A single serine, small and polar, sits among greasy neighbours on the face of this target, an anti-sigma factor antagonist from a Planctomycetales bacterium. A two-helix minibinder covers it. Structures and binding outcomes here are all computed estimates, and only experiments could confirm them.

Target sequence: MTDYQRFDVRKSGEITIVDVKAKELSELDYQEQLRDELTDLVATTSPQRLVLSLKSVEFMGSNAIGILVDVRKAVHEYGGQLILCDLQRNVRMSFKVLNLEGTLFKICDTESEALNAFA

Starting binder sequence: SLKEKVKKLAKILESLIKEIDRLEAEGTPEAKKKAKRLRKQFKKYLKKGFKALEKLMEEEEEEEEERN

Predicted structure:
């Protein structure tokens, strides 16, 4: 099992849960390491049901959201599903205002809701 | 206005998402090539959308502080 620096990986049955460790996704080098590690995780394990928990994340800019777009594409290529959860209010509002919630990302309030939301 | 700019960018982003998803579902080499070009445009507009939103939030905070 690969040890990642920018997130922790957990399992709940068949569901893979990623806890992003960052408080702020603002520094480019940190974000690119996160991109590389998430890409490696999905490429090597291809989880059919993936949850990204962002409870620690207080800030996301456009580059960080672009990383999530790349992960979504990779997950969709092998037929998997991606759900985001535990977004802080300010972060989630940015998704809503820019029409990214529901259209691009499925977002649940809590991890428990996300675990129950896979079709 | 910044509000109108944010709304326009949000509509562009939504339109790009829908077209990209349609092209990826089509799955032909030509559709995948076009989807790749649209994903580059999506990221460009995402950056513009965030910049506009940040400026709008700053203006609203300044207006709120002036009232209080």
């Amino acid at each position: 099992m690969t040890d990642y620096q920018r997130f922790d990986v957990r399992k709940s049955g068949e569901i893979t849960i990623v806890d992003v460790k960052a408080k702020e996704l603002s520094e480019l080098d940190y974000q690119e390491q996160l991109r590389d590690e998430l890409t490696d995780l999905v490429a090597t394990t291809s989880p059919q049901r993936l949850v990204l928990s962002l409870k620690s994340v207080e800030f996301m800019g456009s580059n960080a959201i672009g990383i999530l777009v790349d992960v979504r594409k990779a997950v969709h290529e092998y037929g998997g599903q991606l759900i985001l959860c535990d977004l802080q209010r300010n972060v989630r509002m940015s998704f809503k205002v820019l029409n990214l919630e529901g259209t691009l990302f499925k977002i649940c309030d809590t991890e428990s809701e996300a675990l129950n939301a896979f079709a | 206005s910044l509000k109108e700019k944010v709304k326009k960018l949000a509509k562009i982003l939504e339109s790009l998402i829908k077209e990209i998803d349609r092209l990826e579902a089509e799955g032909t080499p030509e559709a995948k090539k076009k989807a790749k070009r649209l994903r580059k445009q999506f990221k460009k507009y995402l950056k513009k959308g965030f910049k506009a939103l940040e400026k709008l939030m700053e203006e609203e905070e300044e207006e709120e502080e002036e009232r209080n």

The serine is the target's S62. Around it lie the target's I65, L98, L100 and L104, with charged D70, R72 and K73 toward one side. Binder helix 1 runs along N99, T103 and L104; helix 2 crosses S62, I65 and L98. The starting binder is the first current lead.

## Round 1: K43R + K47H

Both changes are on binder helix 2. K43 forms a salt bridge with the target's D70, though the target's like-charged R35 is close by. K47 only grazes S62. Determine whether this variant retains, exceeds or falls short of the current lead's binding.

Prediction: It roughly retains it, so the lead stays. R43 keeps the D70 salt bridge and adds a side-chain hydrogen bond to the backbone of G66, while H47 hydrogen-bonds to S62. The contacts don't explain why these additions bring no gain.

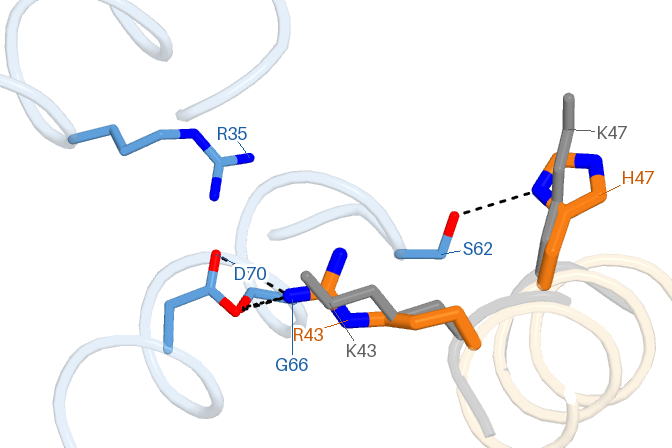
K43R + K47H in close-up, with old side chains gray, new ones orange, and target residues R35, S62, G66 and D70 blue. These views use one predicted model apiece and draw its polar contacts as dashes; the text counts only contacts that most of the models share.

## Round 2: E14D + L53H

On helix 1, E14 hydrogen-bonds to the target's N99 and packs against T103. On helix 2, L53 rests on S94 and L98. Does E14D + L53H weaken or strengthen the binder's grip on the target?

Prediction: It weakens it greatly; the lead stays. D14 keeps N99 but loses T103, and H53 trades L98 for V97. Binder A10 also loses its backbone hydrogen bond to N99. A polar ring probably suits this greasy patch less well than leucine, but the shorter acid may share the blame.

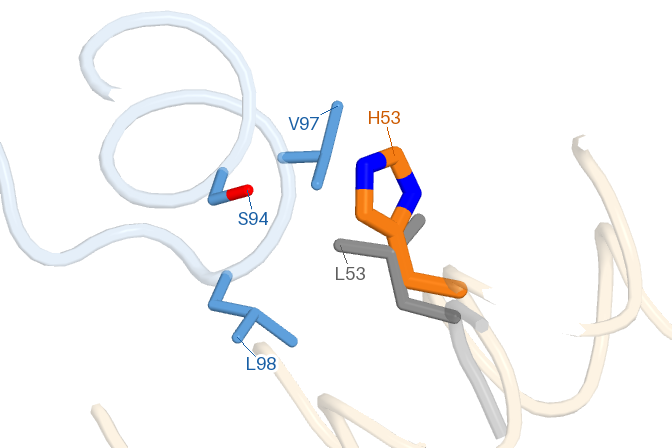
L53H in close-up, with target residues S94, V97 and L98.

## Round 3: V6I + L13W + E14R + G49D

Binder L13 packs on the target's L98, and E14 holds N99 and T103. V6 brushes V97 and L98, and G49 on helix 2 brushes L98. Is this set a gain-of-affinity change?

Prediction: No, it reduces affinity by a large margin, and the lead is kept. The model cannot place this variant confidently, so there are no new contacts to interpret. Bulk at 13 or new charge at 14 and 49 could each be at fault; nothing separates them.

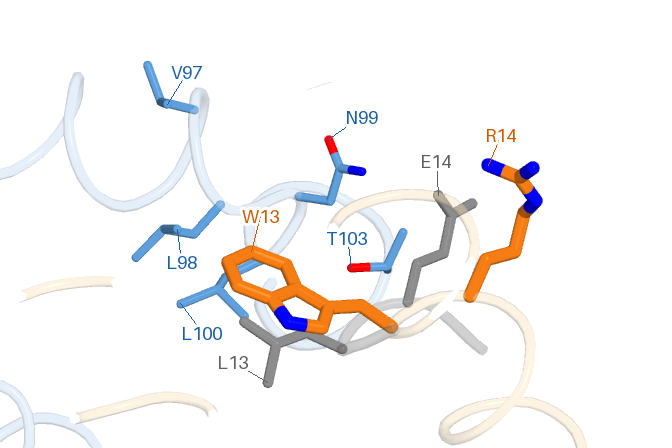
E14R + L13W laid onto the earlier design's pose, near target residues V97, L98, N99, L100 and T103.

## Round 4: A10T + I17H

Both sit on helix 1. A10 packs on the target's L98 and N99 and makes a backbone hydrogen bond to N99. I17 covers T103 and L104. Would this variant be a stronger or a weaker candidate?

Prediction: Much weaker, it seems, so the lead is unchanged. T10 still touches L98 but loses N99 altogether. H17 keeps both its neighbours, yet histidine is more polar than isoleucine, which may suit L104 poorly. Binder F42 also comes off L100.

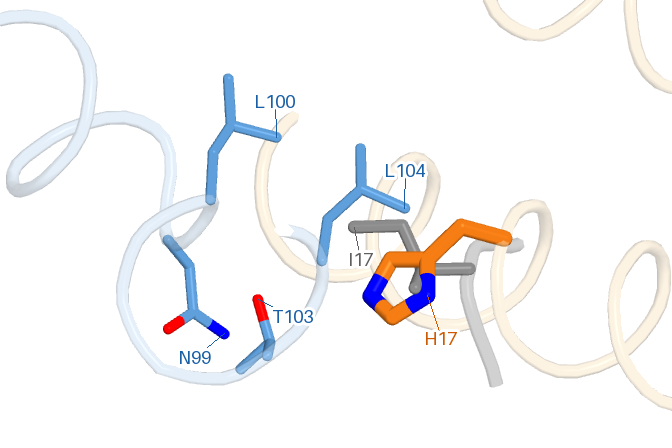
I17H in close-up, with target residues N99, L100, T103 and L104.

## Round 5: R39L + F50I

On helix 2, R39 packs on the target's K73 despite their like charges. F50 spreads across G61, S62, I65, S94 and L98. Does this variant retain, exceed or fall short of the current lead's binding?

Prediction: It about retains it, and the lead stays. L39 still packs on K73, now without the like charge, and binder E24 gains a salt bridge there. I50 gives up G61 and S94. Relief of repulsion may offset the smaller side chain at 50.

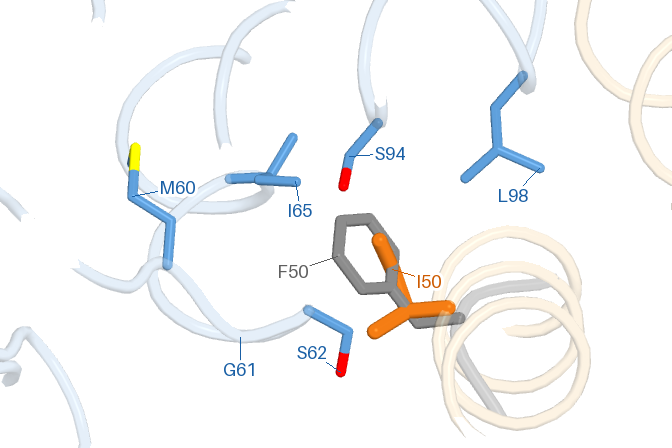
F50I in close-up, with target residues M60, G61, S62, I65, S94 and L98.

## Round 6: E14R + I17V + K43A + F50M

These changes touch four working positions: E14 at the target's N99 and T103, I17 at T103 and L104, K43 at D70, and F50 over the patch from G61 to L98. Is the grip weakened or strengthened?

Prediction: Weakened, and heavily; the lead holds. V17 keeps its contacts and M50 loses only S94. R14, however, loses the hydrogen bond to N99 and the T103 contact, and A43 reaches nothing. Lost polar partners are a plausible cause, though four changes arrive together.

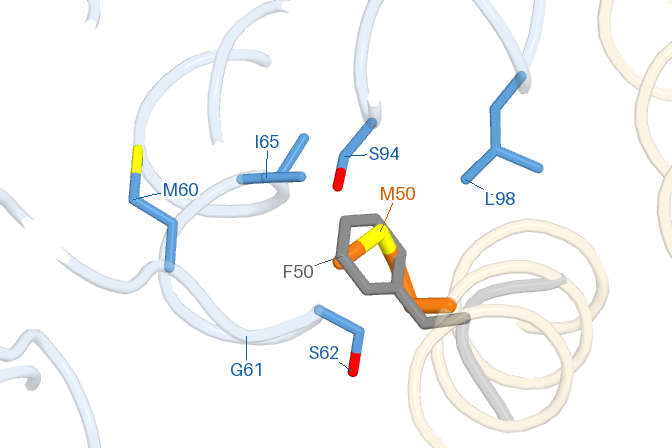
F50M in close-up, with target residues M60, G61, S62, I65, S94 and L98.

## Round 7: K43V + E54L

Binder K43 has its salt bridge with the target's D70. E54, further along helix 2, has no steady contact. Is K43V + E54L a gain-of-affinity change?

Prediction: No, affinity drops sharply, and the lead remains. Neither V43 nor L54 makes a steady contact. Uncharged valine cannot pair with D70, which probably matters, although E54L is not ruled out as a contributor.

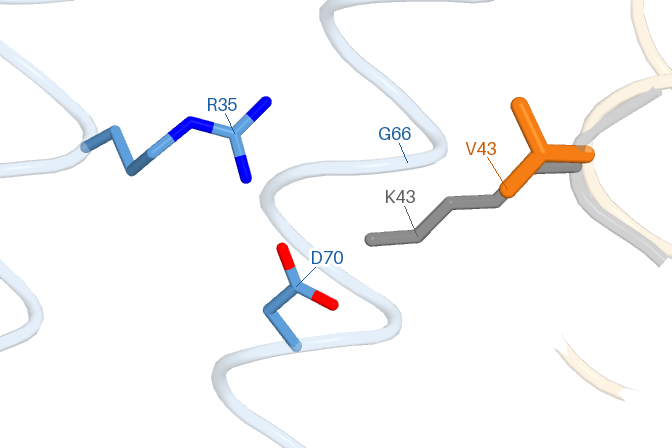
K43V in close-up, with target residues R35, G66 and D70.

## Round 8: V6I + E26I + K43Y + F50M

Binder V6 grazes the target's V97 and L98, E26 touches nothing steadily, K43 pairs with D70, and F50 covers G61, S62, I65, S94 and L98. Would this be a stronger or a weaker candidate?

Prediction: Neither; it seems about equivalent, and the lead stays. Y43 exchanges the salt bridge for a hydrogen bond to D70 and packing on G66 and V69. M50 keeps every contact F50 had. Tyrosine, both polar and aromatic, may make up for the lost charge.

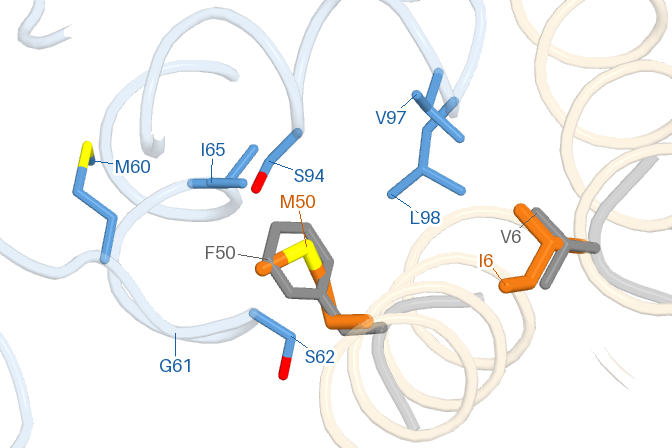
F50M + V6I in close-up, with target residues M60, G61, S62, I65, S94, V97 and L98.

## Round 9: E14Q + K18Y + D21F + K43R

On helix 1, E14 serves the target's N99 and T103, K18 has no steady contact, and D21 forms a salt bridge with R72. On helix 2, K43 pairs with D70. Does this variant retain, exceed or fall short of the lead's binding?

Prediction: It exceeds it. All four changes carry forward in a new current lead. Q14 and R43 preserve the old contacts, and Y18 still has none. F21 replaces the salt bridge with packing on R72 and L104; its nonpolar ring may suit L104, but the gain belongs to the set.

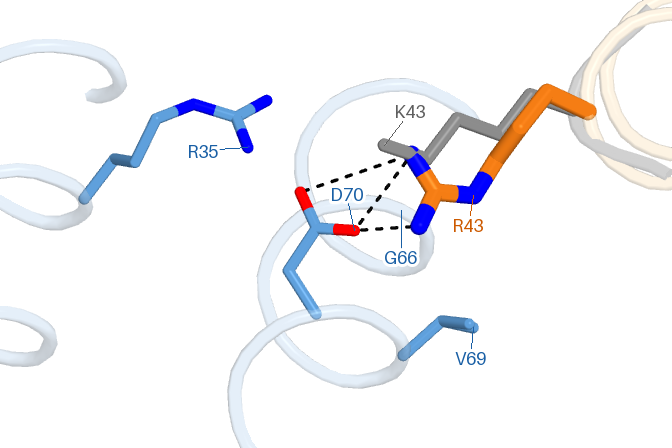
K43R in close-up, with target residues R35, G66, V69 and D70.

## Round 10: R39F + K47L

In the new lead, binder R39 packs on the target's K73, with like-charged R72 nearby, and K47 grazes S62. Does this pair weaken or strengthen the grip?

Prediction: It weakens it, so the lead stays. F39 packs on V69 as well as K73, and L47 still only grazes S62. Binder Q14 loses T103, but the contacts don't really account for the drop.

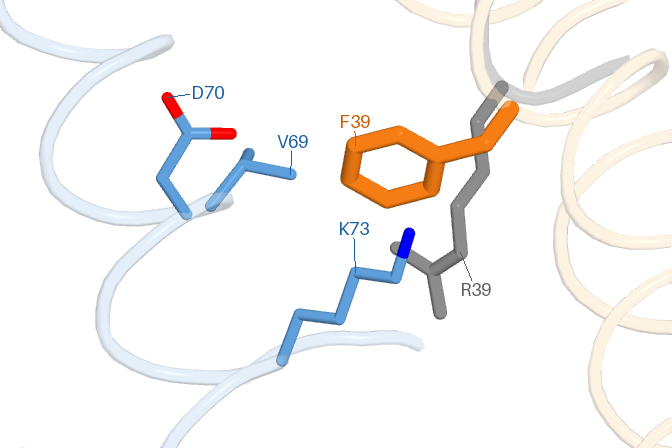
R39F in close-up, with target residues V69, D70 and K73.

## Round 11: Q14S + F21E + F42I + F50H

Binder Q14 holds the target's N99 and T103; F21 packs on R72 and L104; F42 covers V69, L100 and L104; F50 spans G61, S62, I65, S94 and L98. Is this a gain-of-affinity change?

Prediction: No, affinity falls by a wide margin, and the lead is kept. E21 forms a salt bridge with R72 but leaves L104, I42 makes no steady contact, and S14 loses T103. H50 moves to F59 and G61, with a side-chain hydrogen bond to the backbone of M60. Losing so much nonpolar cover is the likely problem.

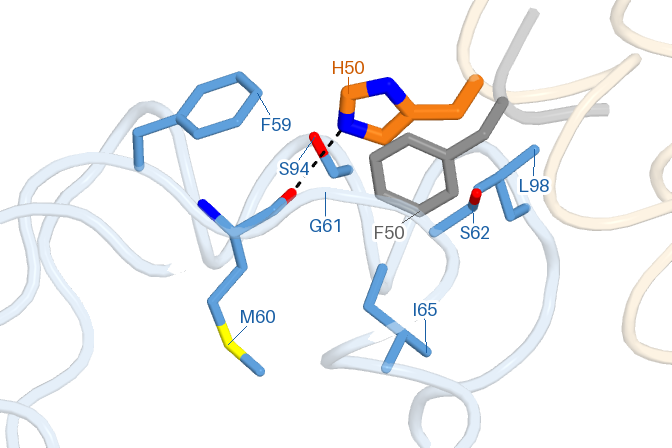
F50H in close-up, with target residues F59, M60, G61, S62, I65, S94 and L98.

## Round 12: K47H + E54M

Both are on helix 2, where K47 grazes the target's S62 and E54 grazes F59. Would this variant be a stronger or a weaker candidate?

Prediction: Stronger, it seems. Both changes carry forward in a new current lead. H47 hydrogen-bonds to S62, M54 brushes F59 and S94, and binder F50 gains F59 while losing S94. The polar match at S62 may help, but K47H brought no gain in round 1, so E54M or the altered surroundings may matter too.

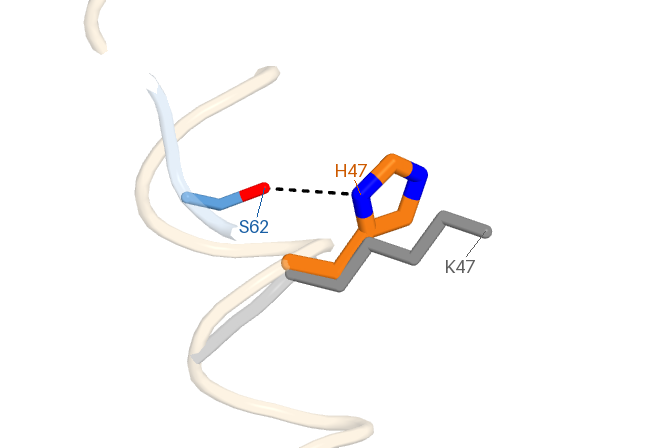
K47H in close-up, with target residue S62.

## Round 13: L46I + F50A

Binder L46 packs on the target's I65. F50 now touches F59, M60, G61, S62, I65 and L98. Does the variant retain, exceed or fall short of the lead's binding?

Prediction: It falls far short, and the lead stays. No pose is reliable enough to show new contacts. Alanine is far smaller than phenylalanine, so lost cover at 50 is a reasonable suspect, with L46I unresolved.

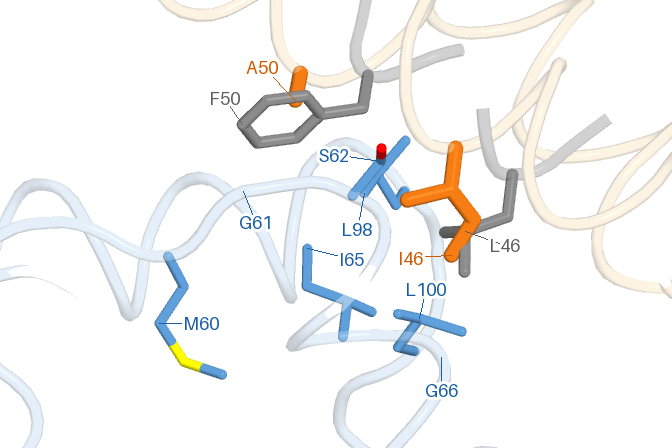
F50A + L46I in close-up, with target residues M60, G61, S62, I65, G66, L98 and L100.

## Round 14: F21N + F42Y

Binder F21 lies on the target's R72 and L104, while F42 covers V69, L100 and L104. Is the grip weakened or strengthened?

Prediction: Weakened severely; the lead is unchanged. Again the model offers no trustworthy placement. Both changes add polarity beside L104, which may be the trouble, but their effects cannot be separated.

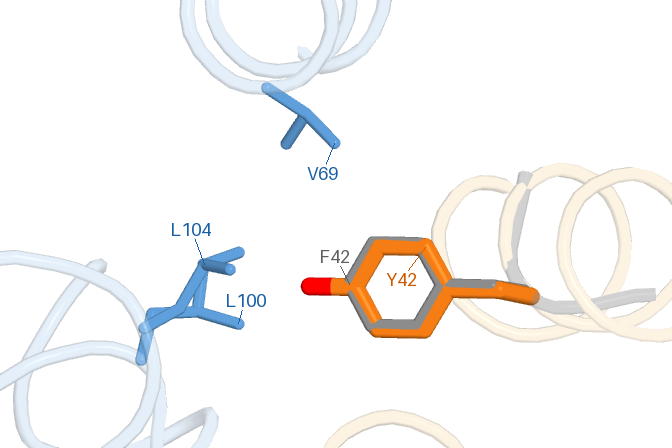
F42Y laid onto the earlier design's pose, near target residues V69, L100 and L104.

## Round 15: L13V + E24D + R39H + F50L

Binder L13 packs on the target's L98, E24 grazes K73, R39 packs on K73, and F50 covers the stretch from F59 to I65 plus L98. Is this a gain-of-affinity change?

Prediction: No, it reduces affinity, and the lead stays. V13 and H39 make only glancing contact, D24 none, and L50 loses F59, M60 and I65. Smaller side chains at 13 and 50 probably cover less nonpolar surface.

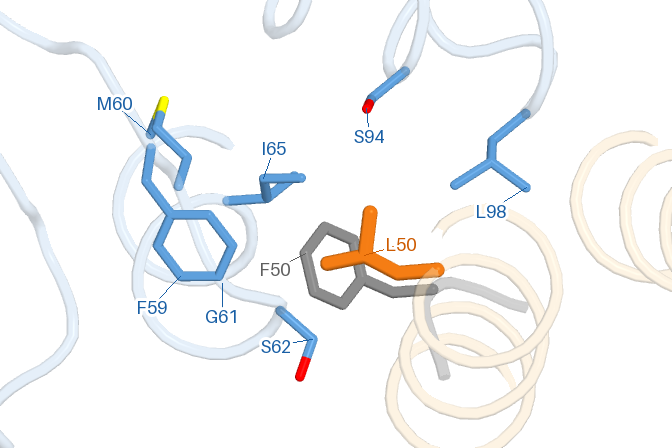
F50L in close-up, with target residues F59, M60, G61, S62, I65, S94 and L98.

## Round 16: V6E + Q14M + R39Y + L46I

Binder V6 grazes the target's V97, Q14 packs on T103, R39 on K73 and L46 on I65. Would this variant be a stronger or a weaker candidate?

Prediction: Much weaker, it seems, so the lead holds. Yet E6 packs on V97, M14 adds N99, Y39 adds V69 and a hydrogen bond to R72, and I46 keeps I65. Binder A10 does lose L98 and N99, but the contacts leave the size of the drop unexplained.

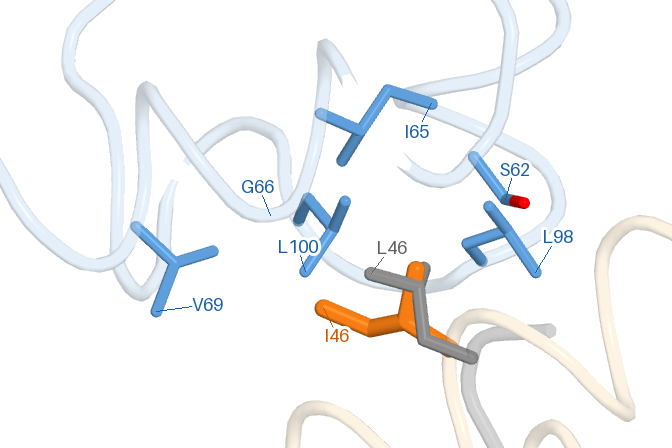
L46I in close-up, with target residues S62, I65, G66, V69, L98 and L100.

## Round 17: V6I + I17F + F21A + F50Y

Binder V6 grazes the target's V97, I17 covers T103 and L104, F21 covers R72 and L104, and F50 spans F59 to I65 plus L98. Does this variant retain, exceed or fall short of the lead's binding?

Prediction: It falls far short, and the lead stays. The whole pose shifts: F17 lands on S62, I65 and G66, A21 barely meets N63, and I6 and Y50 have no steady contact. The changed bulk at 17 and 21 may contribute to the shift.

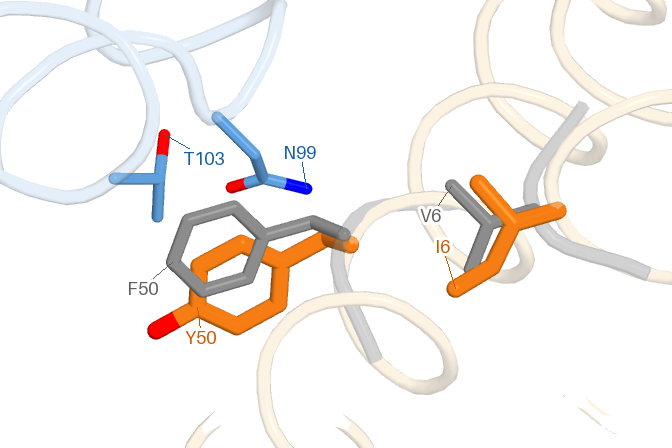
F50Y + V6I, with the old binder laid onto the new pose, near target residues N99 and T103.

## What this target wants

The best design overall is the lead from round 12, predicted to bind better than the starting binder.

Final binder sequence: SLKEKVKKLAKILQSLIYEIFRLEAEGTPEAKKKAKRLRKQFRKYLHKGFKALMKLMEEEEEEEEERN

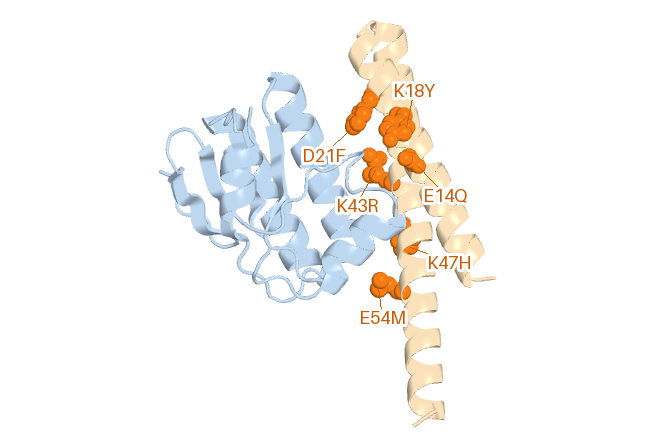
The whole final complex, with the target pale blue, the binder pale orange, and side chains that differ from the start as orange spheres.

The predictions favor a broad nonpolar face on the binder. Position 50 wants a large nonpolar side chain over the target's S62, I65 and L98: F serves in the final design, and I and M appear in rounds that hold level, while A, H and Y appear only in large losses. Keep F at 42, L at 13, 46 and 53, and I at 17; every replacement tried there sits in a losing round, though always alongside other changes. Small A10 keeps its backbone hydrogen bond to N99.

At the edges, polarity should match its partner. Position 43 favors R, K or Y, which can bond to D70; avoid A and V. Position 14 favors E or Q near N99 and T103. F21 suits R72 and L104 in the final design, and H47 can bond to S62, though neither is proven alone. Position 39 is less clear: L holds level in one pairing, while F, H and Y appear in losing sets.